# Mutating a minibinder against a DUF4398 domain-containing protein

The surface covered by the binder was a helical face of the DUF4398 domain-containing protein from Prevotellaceae. A tyrosine and an arginine lay at one end, threonines and alanines in the middle, and leucines and a lysine at the other end.

Target sequence: MKRKSKYLLSVILSFMSCVAVYSQPDKAQQYLREAEAYNKQAEGYEREAQQLTEKANGYTRQAESYAKKNDYSQSRTYTNWANEALQKAQLRLAWAKEAREKAQMRMRWAEDAMKRK

Starting minibinder, 70 residues: DDDDDESDMTKAIEAIAEARELVQLYSSSSGGSDATRAKYQIMLLEVQRIALKGDIEDAIRLVEALKSLA

Computed backbone of the complex, before any changes:
Amino acid sequence: MKRKSKYLLSVILSFMSCVAVYSQPDKAQQYLREAEAYNKQAEGYEREAQQLTEKANGYTRQAESYAKKNDYSQSRTYTNWANEALQKAQLRLAWAKEAREKAQMRMRWAEDAMKRK
Amino acid sequence: DDDDDESDMTKAIEAIAEARELVQLYSSSSGGSDATRAKYQIMLLEVQRIALKGDIEDAIRLVEALKSLA
């Protein structure tokens, strides 16, 4: 019983250490929330890029179809629209990358704030 | 590790830029047919789509195929 009491106390202290981690400083918790917000922003940009890429794929199919009919004027029109959509998708992915870098920075700040304890 | 999104984005931009330059050169050629020009423009669109999906090795291979048409 005495030996089990020592182990029970050790388990309680380990549990209290988990609770102490749960009580992280407001600063660290705020940085984690900011990181999550930036990652959600990046996800939004990535979804937009995917939608633009699908749109461009549709325009590319139309350009192919018109080229098969020797309608090169219409083929070029759809090629131009596909190109515009792909350039916009590329821009969205650049914005997503930037947002994910900001999220990573916030994660590092949260880690640093937790280490100072 | 194999998580180099910055390097992949740079490679994608470079592949797209190279493909665009090749296609612009070929589209300015006085010897090209409308069918050939349409083919080049569609290949450029495929390079861009593949590169933006992260398939950089496949995008580079397609750019090399464009060079072989020169």

The binder's helix 2 ran along this face from target Tyr72 to Leu93, while helix 1 reached target Lys97. All structures and outcomes here were computed, not measured. Each trial mutated the best binder so far, called the reference.

## Trial 1

The first variant was p.Ala19Gly + p.Glu46His + p.Leu52Ile. Ala19, in helix 1, had no steady contact; in helix 2, Glu46 grazed target Thr60 and Arg61, and Leu52 lay against target Leu86, Gln90 and Leu93. It underperformed badly in silico, with no reliable binding mode. Glycine may have loosened helix 1, but no mutation was isolated.

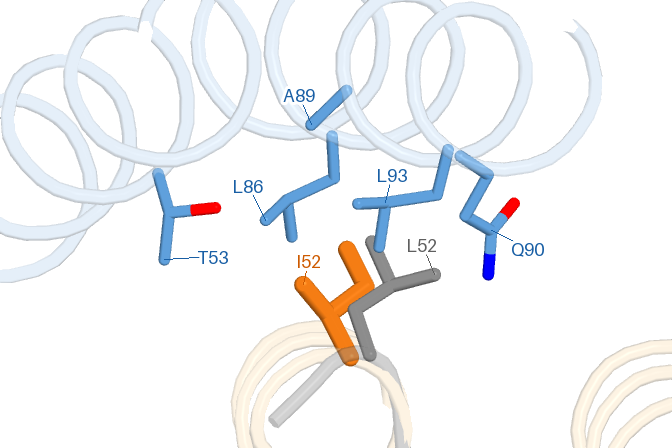
p.Leu52Ile, with the old side chain gray, the new one orange, and target residues including Leu86, Gln90 and Leu93 blue. Only one of the repeated predictions is pictured each time, with dashes for its possible hydrogen bonds; the text goes by what most predictions agree on, which may be fewer bonds.

## Trial 2

In helix 2, p.Ile42Val + p.Arg49Leu + p.Leu52Gln changed residues resting on target Glu64, Asn57 and the Leu86–Leu93 patch, respectively. The set was predicted to be strongly deleterious. No convincing complex emerged, perhaps because positions 42 and 52 both lost nonpolar surface.

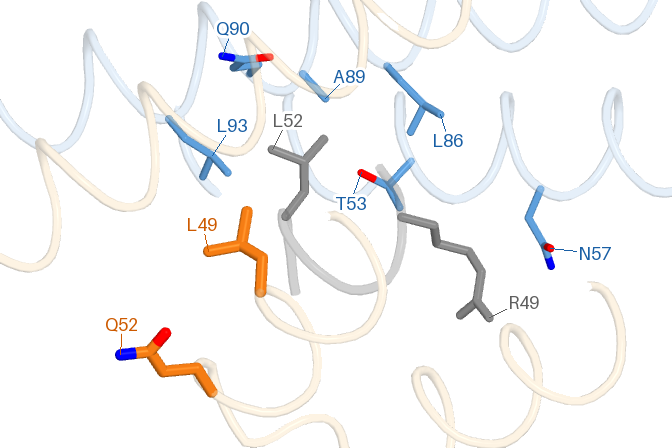
p.Leu52Gln and p.Arg49Leu, overlaid on the reference pose near target Asn57, Leu86 and Leu93.

## Trial 3

On its own, p.Met9Glu replaced a helix 1 methionine that leaned on target Leu93. It was predicted to be neutral and was not kept. Glu9 formed a salt bridge with target Lys97, apparently an even exchange for the hydrophobic contact.

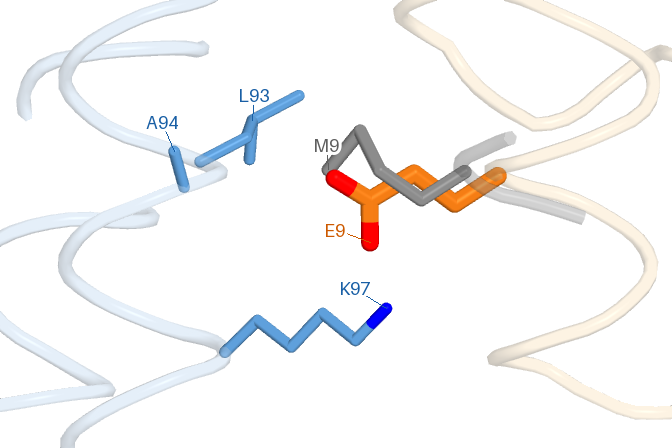
p.Met9Glu beside target Leu93, Ala94 and Lys97.

## Trial 4

Next came p.Met9Ser + p.Leu45Lys + p.Glu46Asp + p.Lys53Phe. Met9 touched target Leu93, Leu45 nestled among target Thr60, Thr79, Ala82 and Asn83, and the other two made only glancing contacts. The variant severely underperformed in silico and could not be placed reliably. Burying a charge at position 45 was a plausible cause, though untested alone.

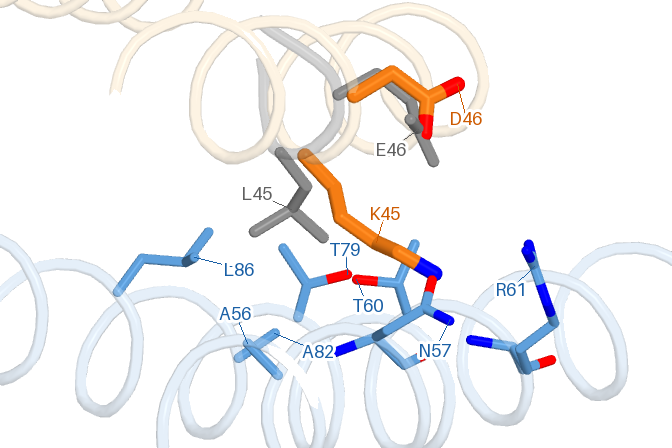
p.Leu45Lys and p.Glu46Asp, overlaid on the reference pose near target Thr60, Arg61, Thr79 and Ala82.

## Trial 5

The mutations p.Glu6Pro + p.Asp34Glu + p.Gln41Asp altered a salt bridge to target Lys97 and packing against target Tyr72 and Thr79, respectively. The predicted effect was neutral, and the reference stood. Positions 34 and 41 kept their packing, and the longer Glu34 reached target Arg76, while Pro6 only brushed target Lys97. One salt bridge may have offset the loss of another.

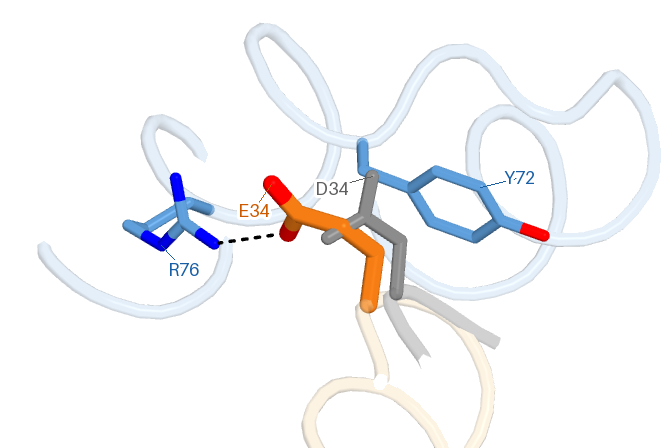
p.Asp34Glu with target Tyr72 and Arg76.

## Trial 6

In p.Met9Glu + p.Asp34Glu + p.Arg49Ala, the outgoing residues contacted target Leu93, Tyr72 and Asn57, respectively. The combination was predicted to be beneficial and became the reference.

Glu34 again paired with target Arg76, while Glu9 and Ala49 made only light contacts. Binder Ile42 gained target Ala63, and binder Gln48 lost its hydrogen bond to target Asn83. Shedding a bulky cation beside an arginine-rich surface may have complemented the salt bridge, but the credit could not be divided.

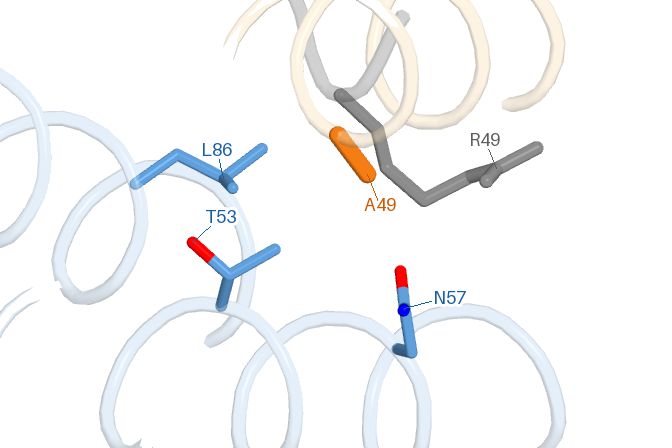
p.Arg49Ala near target Thr53, Asn57 and Leu86.

## Trial 7

The single mutation p.Ala12Gly removed a helix 1 methyl group that had no lasting contact with the target. It outperformed the reference in silico and was carried forward. Gly12 made no steady contact either, so the interface offered no explanation.

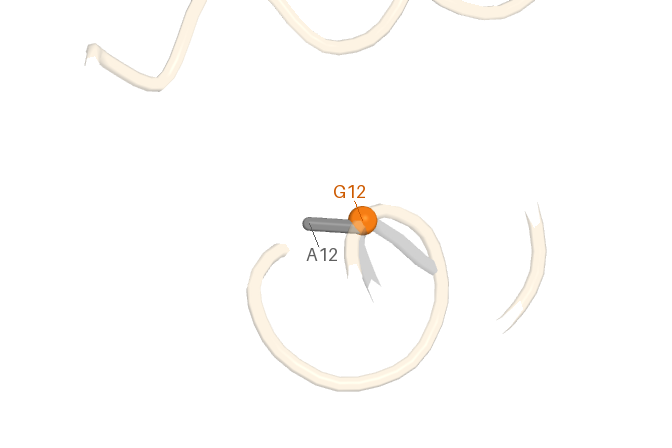
p.Ala12Gly, with the old binder overlaid on the new pose and no target residue close enough to draw.

## Trial 8

With p.Asp2Tyr + p.Asp4Thr + p.Glu6Met + p.Gln48Phe, two free loop residues changed alongside Glu6, paired with target Lys97, and Gln48, resting on target Leu86. The result was predicted to be strongly deleterious. Phe48 spread over target Leu86, Gln87 and Gln90, but Met6 lost the salt bridge. Removing three acids may have weakened attraction to a basic target, or the ring may have suited its partly polar surroundings poorly.

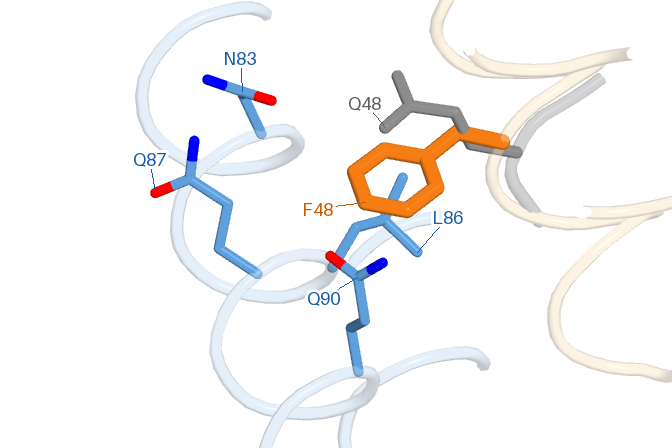
p.Gln48Phe with target Asn83, Leu86, Gln87 and Gln90.

## Trial 9

This trial combined p.Asp5Gln + p.Ile42Thr + p.Leu45Glu. Loop residue Asp5 had no steady partner, Ile42 covered target Ala63 and Glu64, and Leu45 filled the central site around target Ala82. The variant underperformed by a wide margin in silico, leaving its placement uncertain. Polar side chains at 42 and 45 would probably be costly to strip of water.

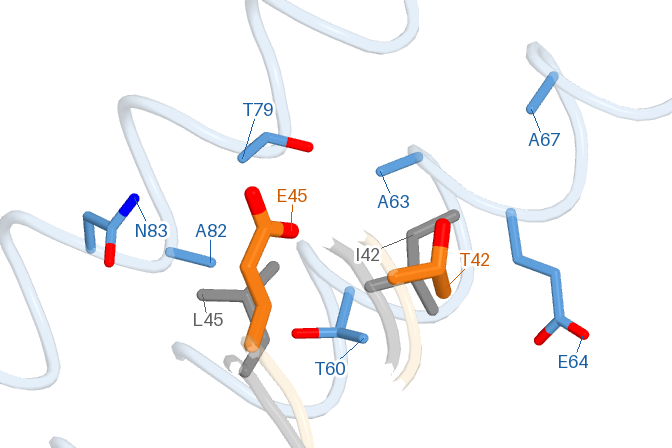
p.Leu45Glu and p.Ile42Thr, overlaid on the reference pose near target Thr60, Glu64, Thr79 and Ala82.

## Trial 10

The mutation p.Leu44Trp enlarged a helix 2 residue that did not steadily engage the target. It was predicted to be deleterious. Trp44 found no partner either, so the contacts left the loss unexplained.

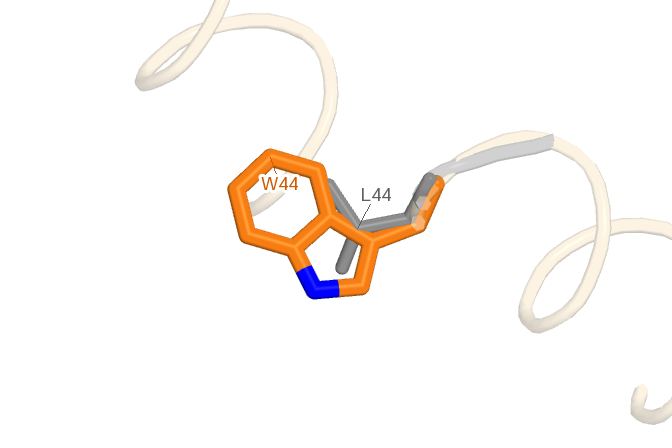
p.Leu44Trp, with no target residue near enough to show.

## Trial 11

In p.Asp4Ser + p.Lys11Arg + p.Leu52Ile + p.Glu64Ala, only Leu52 had a steady partner, target Leu93. The set was predicted to be neutral and was dropped. Ile52 met target Thr53, Leu86 and Gln90 instead, suggesting that this patch accepted either aliphatic shape.

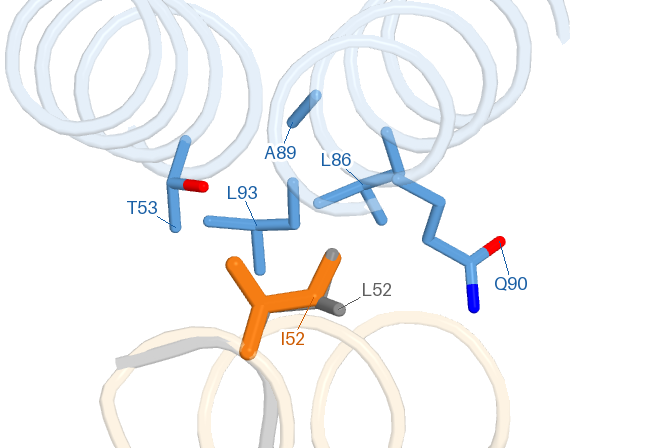
p.Leu52Ile among target Thr53, Leu86, Gln90 and Leu93.

## Trial 12

The variant p.Asp2Thr + p.Glu34Val + p.Ala35Met changed a free loop residue and two helix 2 residues against target Tyr72, with Glu34 also bridging to target Arg76. It underperformed heavily in silico, with no dependable pose. Losing the carboxylate, crowding the tyrosine, or both could have been responsible.

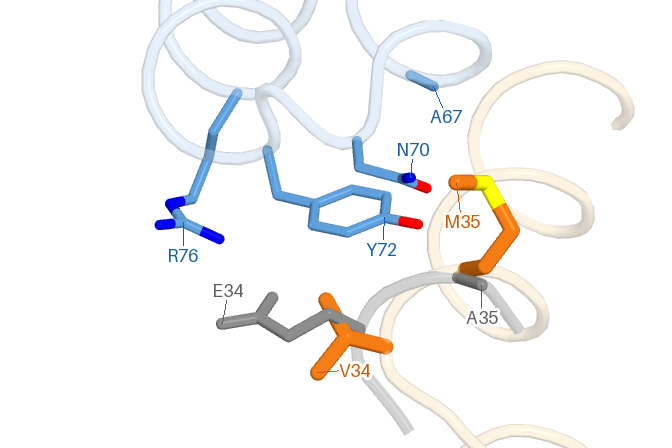
p.Glu34Val and p.Ala35Met, overlaid on the reference pose near target Tyr72 and Arg76.

## Trial 13

Alone, p.Glu34Ala trimmed the side chain that joined target Tyr72 and Arg76. It was predicted to be strongly deleterious, and the complex was no longer well defined. Since aspartate had supported a pose without the salt bridge, the site probably favored an acid that could both touch the ring and complement the nearby positive charge.

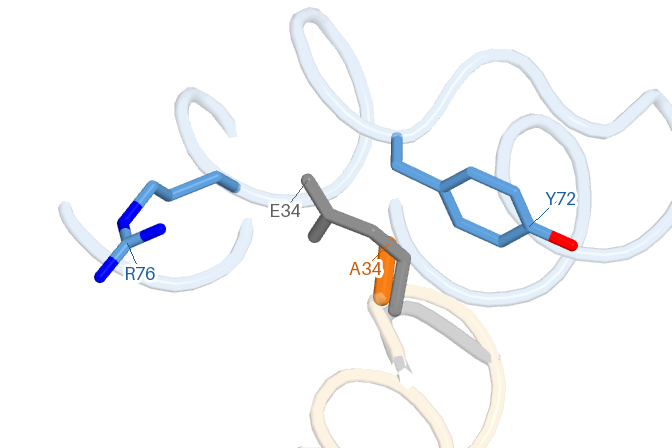
p.Glu34Ala beside target Tyr72 and Arg76.

## Trial 14

The set p.Glu6Val + p.Glu34Tyr + p.Leu52Gly + p.Lys53Gln replaced the partners of target Lys97, Tyr72 and Arg76, Leu93, and Thr53, in that order. It greatly underperformed in silico and found no settled position. Removing two salt bridges and a hydrophobic contact together was probably too much.

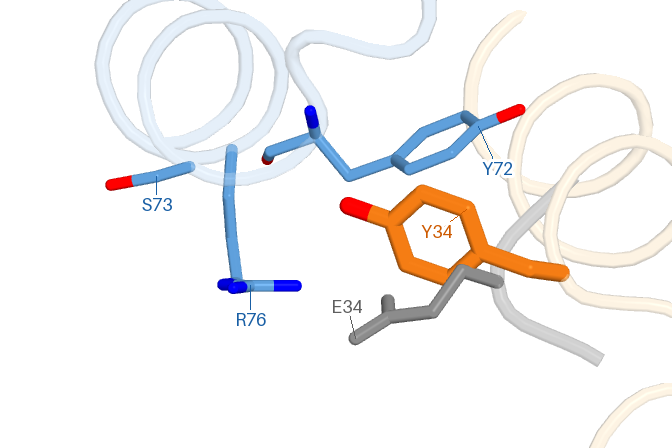
p.Glu34Tyr, overlaid on the reference pose near target Tyr72, Ser73 and Arg76.

## Trial 15

In p.Glu34Leu + p.Gln41Asn + p.Glu46Asp, Glu34 had engaged target Tyr72 and Arg76, Gln41 had skimmed target Thr79, and Glu46 had sat near the like charge of target Glu64. The prediction was strongly deleterious, with no trustworthy pose. Losing the acid at 34 could have sufficed, as in trial 13.

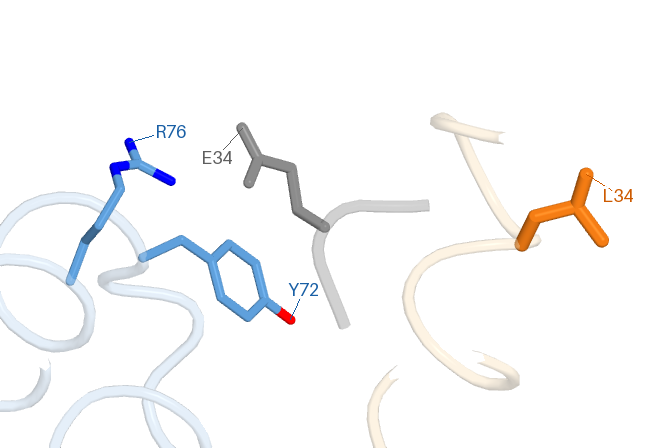
p.Glu34Leu, overlaid on the reference pose by target Tyr72 and Arg76.

## Trial 16

The mutations were p.Ile13Gln + p.Gly32Val + p.Glu46His + p.Leu52Ile. Ile13 in helix 1 and Gly32 in a loop lacked steady contacts, Glu46 faced target Glu64, and Leu52 touched target Leu93. The variant outperformed the reference in silico and replaced it.

Ile52 settled against target Leu86, Ala89 and Gln90. His46 grazed target Thr60 and Glu64, Gln13 brushed target Gln90, and Val32 remained unengaged. Relief of charge repulsion at 46 may have helped, along with the repacking at 52, though neither was isolated.

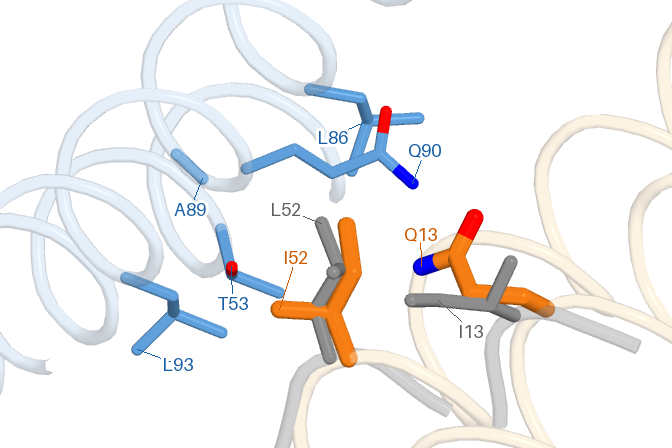
p.Leu52Ile and p.Ile13Gln with target Leu86, Ala89 and Gln90.

## The resulting design

The trial 16 design was the best overall, far outperforming the start in silico with a confidently predicted interface. It carried p.Met9Glu + p.Ala12Gly + p.Ile13Gln + p.Gly32Val + p.Asp34Glu + p.Glu46His + p.Arg49Ala + p.Leu52Ile.

Final sequence: DDDDDESDETKGQEAIAEARELVQLYSSSSGVSEATRAKYQIMLLHVQAIAIKGDIEDAIRLVEALKSLA

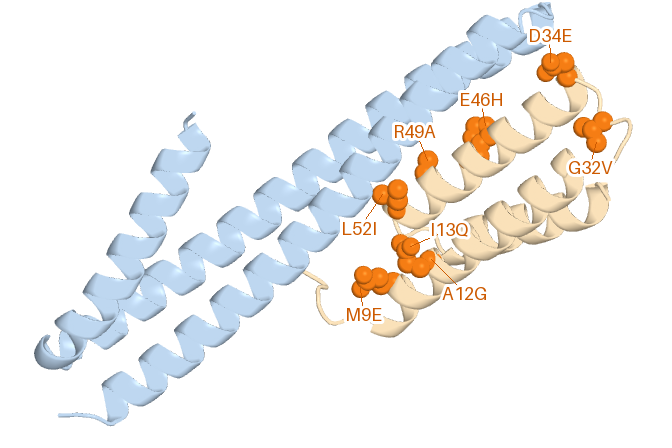
The final complex, with the target pale blue, the binder pale orange, and side chains that differ from the start as orange spheres.

## What this target wanted

The predictions favored an interface carried by binder helix 2, with an acidic end and an aliphatic middle. The clearest preference was for an acid at 34, where glutamate lay against target Tyr72 and paired with target Arg76. The binder's small Ala35 and Ala38 shared that tyrosine, while its Ile42 and Leu45 covered the center.

Farther along, binder Gln48 hydrogen-bonded to target Asn83, and leucine or isoleucine at 52 suited the target's leucine patch. A helix 1 glutamate, first Glu6 and finally Glu9, paired with target Lys97. Histidine at 46 and alanine at 49 were favored, but only as parts of combinations.

The predictions disfavored removing the acid at 34 and placing tryptophan at 44. Less certainly, because other mutations came with them, they argued against a charge at 45, a smaller or polar residue at 42, phenylalanine at 48, glutamine or glycine at 52, and stripping several acids from the binder's N terminus.